A glutamate juts from a helix beside an exposed strand edge on the target, an Actinomycetes phosphoribosyltransferase. A 71-residue minibinder pairs its second strand with that edge. All structures here are modelled, so every effect on binding is a prediction rather than a measurement.

Target: MRSRERAWRDRREAGEQLGAAVQEQLGDVGDVLVLGLPRGGVTVAAPVAAALGGELDVLVVRKVGVPWQPELALGAVTTSGHRVINGEVARRIRLRPDEVETVFRNAQDAARDRERLLRGDRPPLRLAGRTVVLVDDGIATGATMRAAAELLATAEPAPHSVVVAVPVGPQDTVDELAAVVDAVVVLRIPVTFNAVGEWYDDFTQVEDADVRALLTP

Starting binder: VSEEDKEYLLVRVNVYFPEDGLGYSVVKKAKVTNLAKAREELREKAEEAVRKFREWAKKHGKEVEITVEYI

Predicted starting complex, target first:
């Protein structure tokens, strides 16, 4: 950030402004599902869901790394077992099919454990035919958001549309996401971007209990 | 990377409401199966977004500044 540009007081204020922008973009659409990426994304997603008259939930995804090089992403998986595989990486490594299955199953199990902590006994997410708005409190590298966006964009049965909405992110990451989903809505695309937290006066860590509270009617 | 090699073309529509000091951007895509068709589709998406913002602004009595950037 090159100057003392406006920040948001907190995630709730950012979410209120983001919700207004998304509502203006979408207009009057039916059957909206707003998904926050845990944990801070859910705090931003709550006012977005309110603005759209949509359902609020959390999306848990697990990135899958190459076993001997975990920083190299092999793909991602949801709790339902839906997966995306990076074909270029998969071709370079020579994992046997049973090794690939094991790595993704382990990641799916980790995602289920995480989801249970955040969602409890809520039924599985229903995506089919809905307008899905995927929200985080900002994007830096965008690795988790890209994985989530790809999983939503390739889901079967498919959502009607997928929109990514974030308060702040760098232009190259925003443009990259726009190639995966139907639209990206963003409040700020700063010339200089260092960290998401610099855009908030209060960026206190969101806890699992906070997420659970937001999801409880 | 040339335009002929791209899988998607993008458009960014920037909206600013000077009375509120607020704005945002929307980025949309068109898949390239035919370059001329993708460009037309992208223009149509941008024009629809602009119409929606201008109609909203008029309905609420607000000034709006809109810019369109093809990527």
């Amino acid at each position: 950030m090159r100057s003392r540009e406006r920040a948001w007081r907190d995630r709730r204020e950012a979410g209120e402004q983001l919700g207004a922008a998304v509502q203006e973009q979408l207009g009057d659409v039916g059957d909206v599902l707003v998904l926050g990426l845990p944990r801070g994304g859910v705090t931003v997603a709550a006012p977005v869901a309110a603005a759209l008259g949509g359902e609020l939930d959390v999306l848990v995804v697990r990135k899958v790394g190459v076993p001997w090089q975990p920083e190299l992403a092999l793909g991602a998986v949801t709790t339902s077992g839906h997966r995306v595989i990076n074909g270029e990486v998969a071709r370079r490594i020579r994992l046997r099919p049973d090794e690939v299955e094991t790595v993704f199953r382990n990641a799916q199990d980790a995602a289920r454990d995480r989801e249970r902590l955040l969602r409890g006994d809520r039924p599985p997410l229903r995506l089919a035919g809905r307008t899905v708005v995927l929200v985080d409190d900002g994007i830096a590298t965008g690795a988790t958001m890209r994985a989530a966006a790809e999983l939503l964009a390739t889901a079967e049965p498919a959502p009607h549309s997928v929109v990514v909405a974030v308060p702040v992110g760098p232009q190259d990451t925003v443009d990259e996401l726009a190639a995966v989903v139907d639209a990206v809505v963003v409040l700020r695309i700063p010339v200089t971007f260092n960290a998401v937290g610099e855009w908030y006066d209060d960026f206190t860590q969101v806890e699992d209990a906070d997420v659970r509270a937001l999801l409880t009617p | 990377v040339s335009e002929e090699d791209k899988e998607y073309l993008l458009v960014r529509v920037n909206v600013y409401f000077p009375e509120d000091g607020l704005g945002y951007s929307v980025v949309k895509k068109a898949k390239v199966t035919n370059l001329a068709k993708a460009r037309e589709e992208l223009r149509e998406k941008a024009e629809e977004a602009v119409r929606k913002f201008r109609e909203w602004a008029k309905k609420h009595g607000k000034e709006v500044e809109i810019t369109v950037e093809y990527i």

Each design is compared with the template, the best design so far. Target residues, such as that glutamate, target E24, are labelled; all others are the binder's.

Problem: L10, on the first strand, rests against target D175 and A178. Is L10R a gain or a loss for binding?

Solution: A large predicted loss, with no reliable bound arrangement. Arginine may be too long and polar for this spot, despite the nearby aspartate.

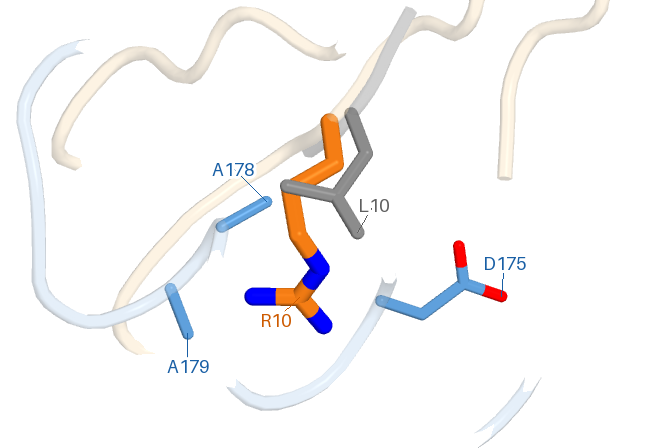
L10R beside target D175, A178 and A179, with the old side chain gray, the new orange and the target's residues blue. Dashes in these pictures mark polar contacts in a single prediction; the text follows the consensus of the predictions, so the two can differ.

Problem: Y8 grazes target A179, and K52, on the helix, grazes target Q25 and L26. How does Y8L+K52M affect affinity?

Solution: Predicted affinity falls sharply. L8 meets target D175, M52 skims target E24, Q25 and G27, and K29 loses its hydrogen bond to target V181. Either mutation could be responsible.

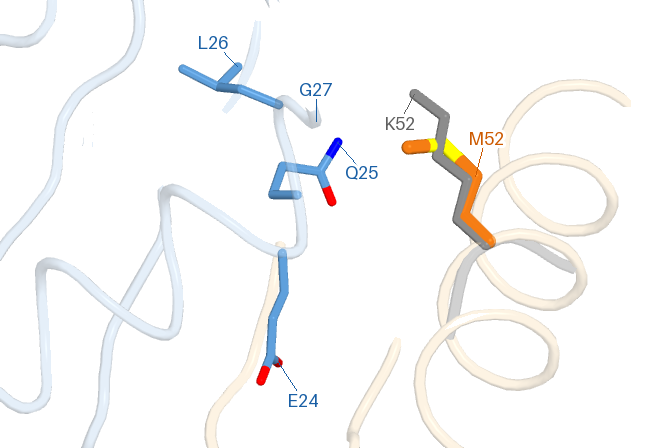
K52M beside target E24, Q25, L26 and G27.

Problem: V26, on the pairing strand, leans on target Q25. Does V26R bind more poorly than the template?

Solution: Yes, far more poorly in the prediction, which finds no convincing complex. A long, charged side chain probably fits badly between the paired strands and the target helix.

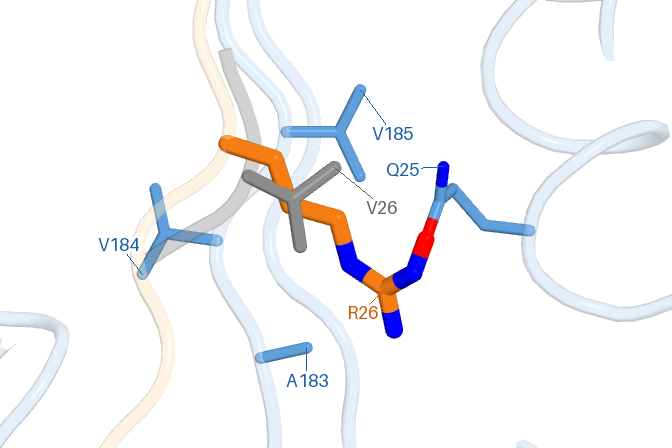
V26R beside target Q25, A183, V184 and V185.

Problem: Second-strand Y24 contacts target A21 and L187 and hydrogen-bonds to target E24, while V26 meets target Q25. Any benefit from Y24F+V26L?

Solution: None; it is a predicted liability. F24 keeps the nonpolar contacts but loses target E24, and L26 still meets target Q25. The missing hydroxyl may matter, though its effect is not isolated.

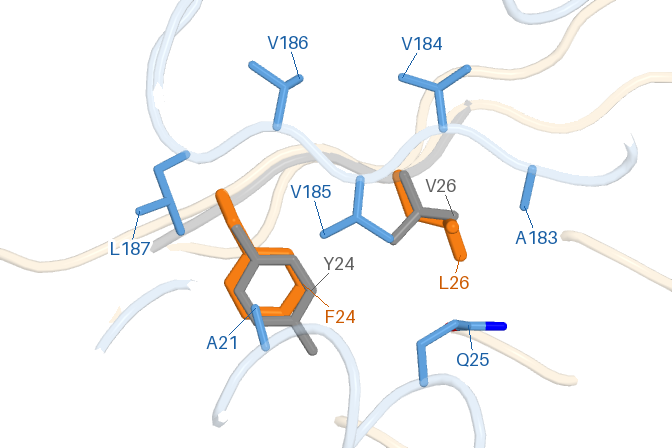
Y24F+V26L beside target A21, Q25, V185 and L187.

Problem: K28, on the pairing strand, lies against target A183. What does K28I do to binding?

Solution: Predicted binding holds steady. I28 only brushes target D182, while R12 gains a hydrogen bond to target Q171 and V27 reaches target V174, perhaps compensating.

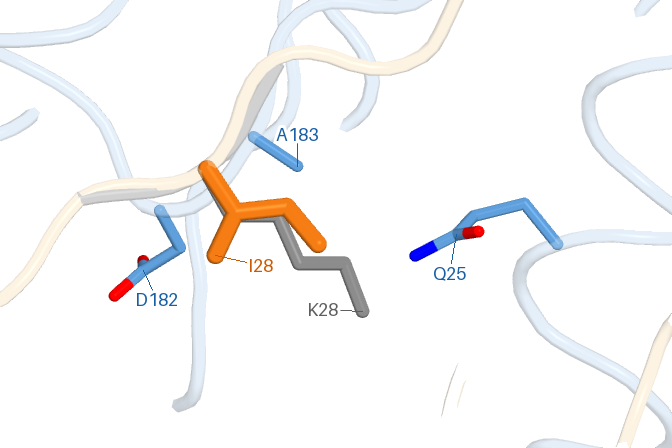
K28I beside target Q25, D182 and A183.

Problem: F17, on the first strand, has no lasting target contact. Is F17Y a gain or a loss?

Solution: A predicted gain, and F17Y enters the template. The added hydroxyl hydrogen-bonds to target E24, plausibly giving an idle ring a partner. Y24 also gains contacts with target A21's backbone and target V185, and R12 hydrogen-bonds to target Q171.

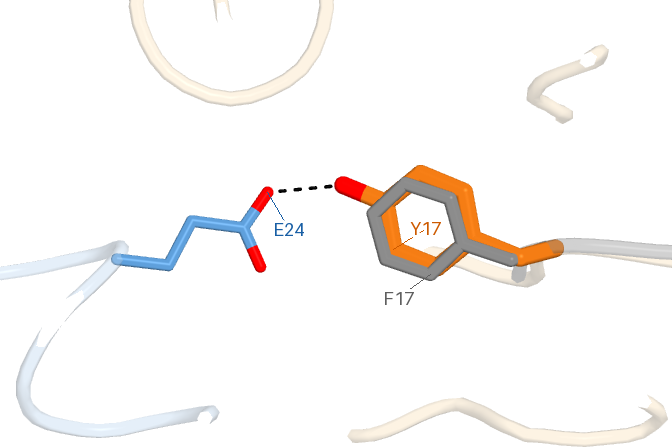
F17Y beside target E24.

Problem: First-strand R12 hydrogen-bonds to target Q171 and forms a salt bridge with target D175. Second-strand K29 bonds to the backbone of target A179, V180 and V181. How does R12S+K29Y affect affinity?

Solution: Computed affinity drops steeply, leaving no dependable placement. Tyrosine may be a poor substitute for lysine's charge at the carbonyls ending a target helix, but the short serine could also contribute.

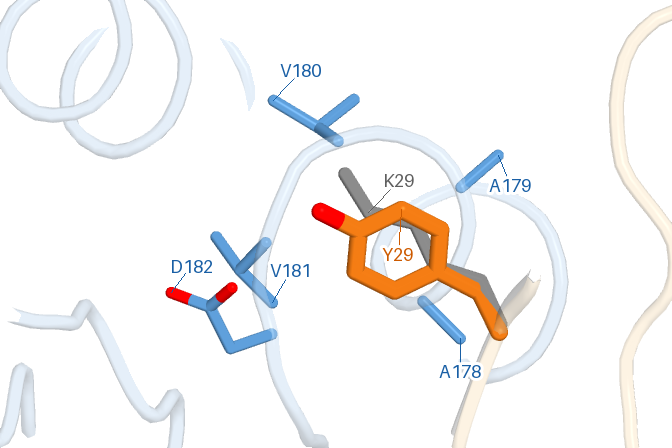
K29Y laid onto the earlier design's pose, beside target A179, V180 and V181.

Problem: F53, on the helix, touches target E24; third-strand E65 makes no regular contact. Does F53W+E65L bind more poorly than the template?

Solution: Yes, as modelled. W53 merely skims target E24 and Q25, and L65 stays uninvolved. V26 gains target V185, but Y24 loses it, along with its bond to target A21. The larger ring may disturb its neighbours, though the mutations cannot be separated.

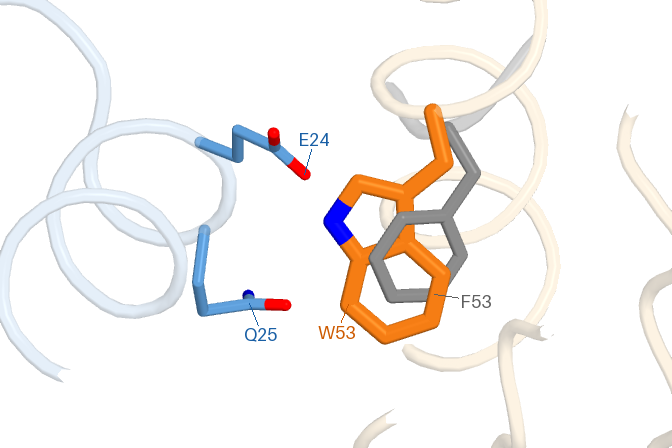
F53W beside target E24 and Q25.

Problem: Second-strand L22 brushes target Q17, and Y24 engages target A21, E24, V185 and L187. Any benefit from L22A+Y24L?

Solution: No predicted benefit or harm, so the template stays. A22 loses touch, and L24 keeps target A21 and L187 without hydrogen bonds. Nonpolar packing may suffice here, at least with Y17 present.

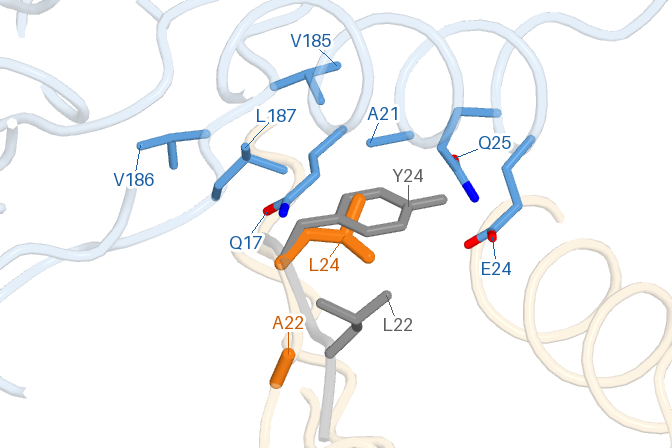
L22A+Y24L beside target Q17, A21, E24 and L187.

Problem: R12 engages target Q171 and D175, and F53 rests on target E24. What does R12Q+F53E do to binding?

Solution: It strengthens predicted binding, and both mutations join the template. Q12 keeps the bond to target Q171 without the salt bridge. E53 and Y24 hydrogen-bond to target Q25, and V26 and V27 add packing. These gains may outweigh placing E53 near the like-charged target E24, which loses its bonds to both tyrosines.

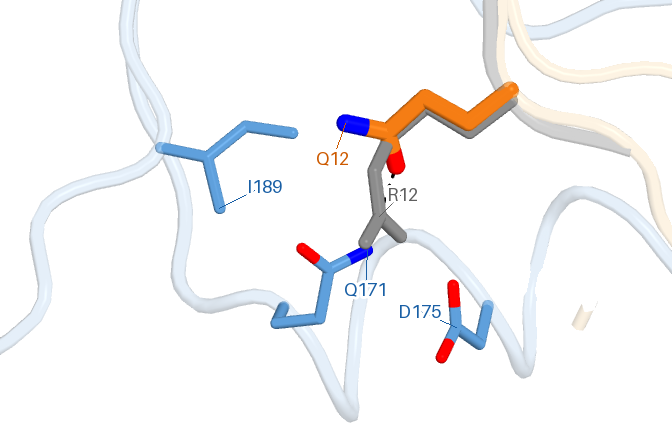
R12Q beside target Q171, D175 and I189.

Problem: Q12 hydrogen-bonds to target Q171. Is Q12R a gain or a loss?

Solution: A predicted loss, although the salt bridge to target D175 returns and K29 gains a bond to target A179. V27 loses target V174, so the shorter glutamine may let the strand sit closer.

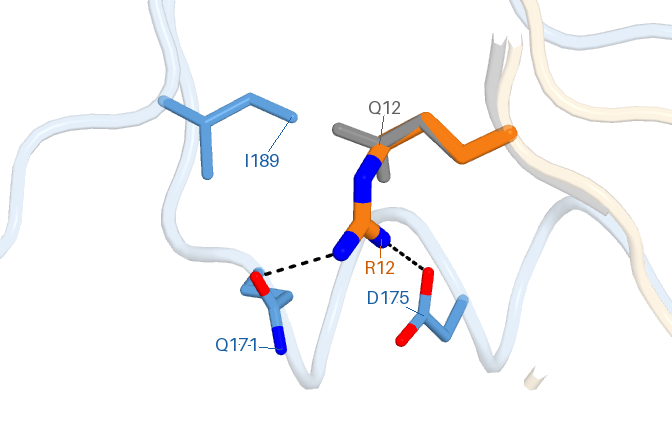
Q12R beside target Q171, D175 and I189.

Problem: I71, ending the third strand, lightly touches target Q171 and D175. How does I71M affect affinity?

Solution: There is no discernible effect on computed affinity. M71 is just as peripheral, which probably explains the tie, although K29 loses a bond to target V180.

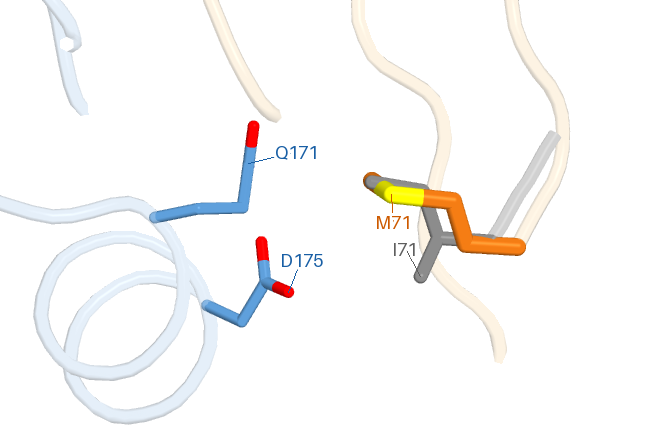
I71M beside target Q171 and D175.

Problem: E53 hydrogen-bonds to target Q25 and lies near target E24. Does E53S bind more poorly than the template?

Solution: No, it is predicted to bind more strongly and becomes the template. S53 hydrogen-bonds to both residues, and Y17 and Y24 regain their bonds to target E24. Swapping charge repulsion for a small hydrogen-bond donor is the likely reason.

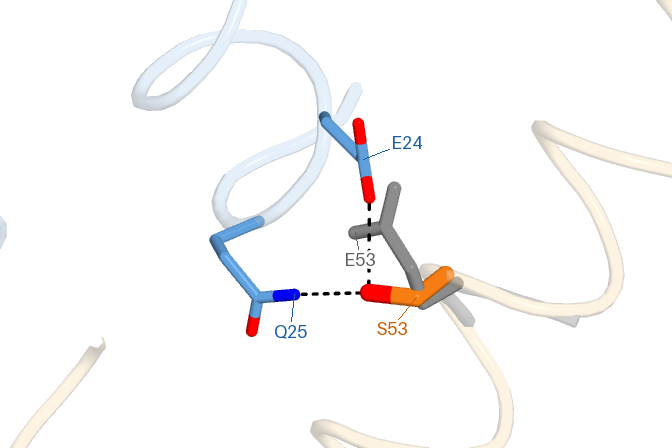
E53S beside target E24 and Q25.

Problem: V27 pairs its backbone with target V184 and contacts target V174 and A178. Any benefit from V27F?

Solution: Neither benefit nor harm is predicted. The ring adds packing against target V184 and I189, and K29 settles against target V181. The contacts do not explain why this brings nothing.

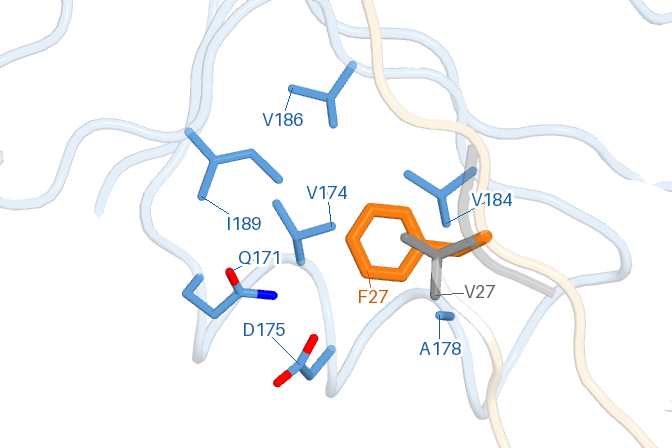
V27F beside target V174, A178, V184 and I189.

Problem: K28 lies along target A183. What does K28M do to binding?

Solution: Nothing notable in the prediction. M28 keeps the same contact, suggesting, as K28I does, that the charge is dispensable.

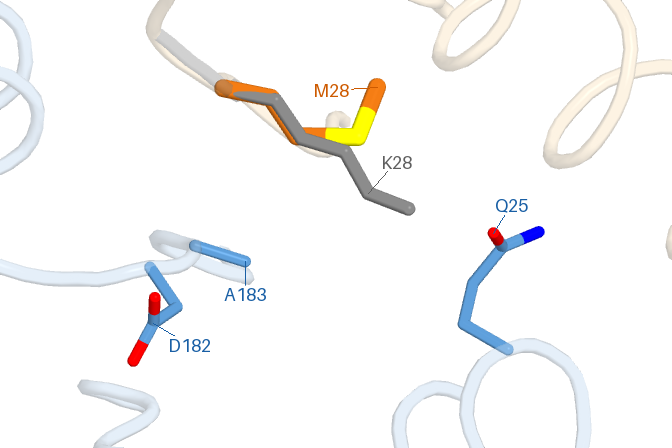
K28M beside target Q25, D182 and A183.

Problem: V26 contacts target Q25 and V185, and the backbone of helix residue A49 hydrogen-bonds to target Q25. Is V26L+A49G a gain or a loss?

Solution: A wash, as computed. L26 keeps target Q25 but loses target V185. G49 retains the bond, which needs no side chain, perhaps explaining the tolerance.

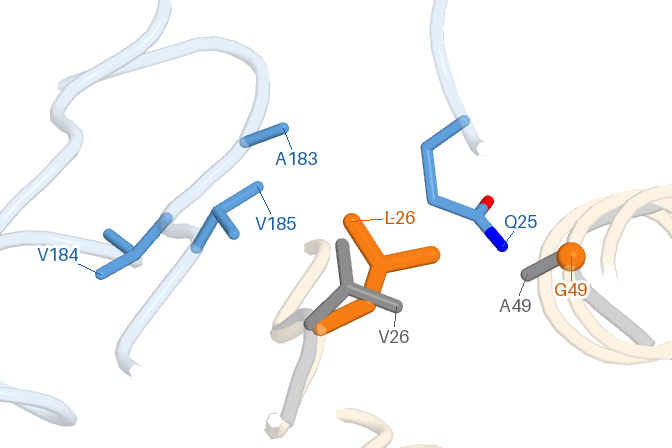
V26L+A49G beside target Q25, A183, V184 and V185.

The best design overall carries R12Q+F17Y+F53S and is predicted to bind far better than the start.

Final binder: VSEEDKEYLLVQVNVYYPEDGLGYSVVKKAKVTNLAKAREELREKAEEAVRKSREWAKKHGKEVEITVEYI

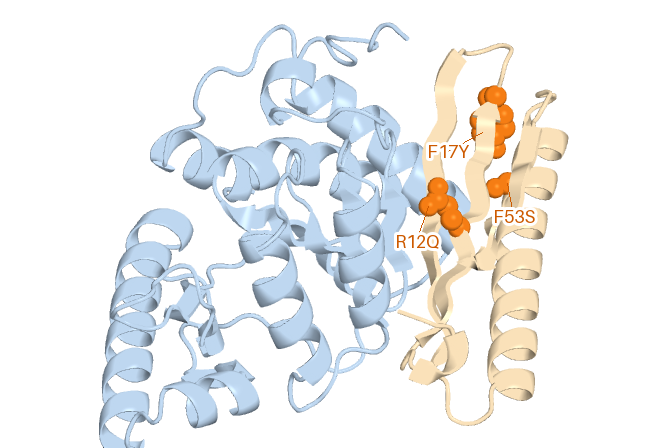
The final complex, with the target pale blue, the binder pale orange and side chains that differ from the start as orange spheres.

The predictions favor a binder whose backbone at S25 and V27 pairs with target V186 and V184, flanked by nonpolar packing from positions 10, 24, 26 and 27. They favor neutral hydrogen-bonding side chains around that core: tyrosine at 17 for target E24, serine at 53 for target E24 and Q25, and glutamine over arginine at 12 for target Q171. Lysine at 29 seems worth keeping against the target's backbone, though it is never mutated alone.

Positions 28 and 71 tolerate the nonpolar replacements tried, and extra bulk at 27 brings no predicted reward. The predictions argue against arginine at 10 or 26, negative charge at 53 beside target E24 and, less certainly, tryptophan at that same position.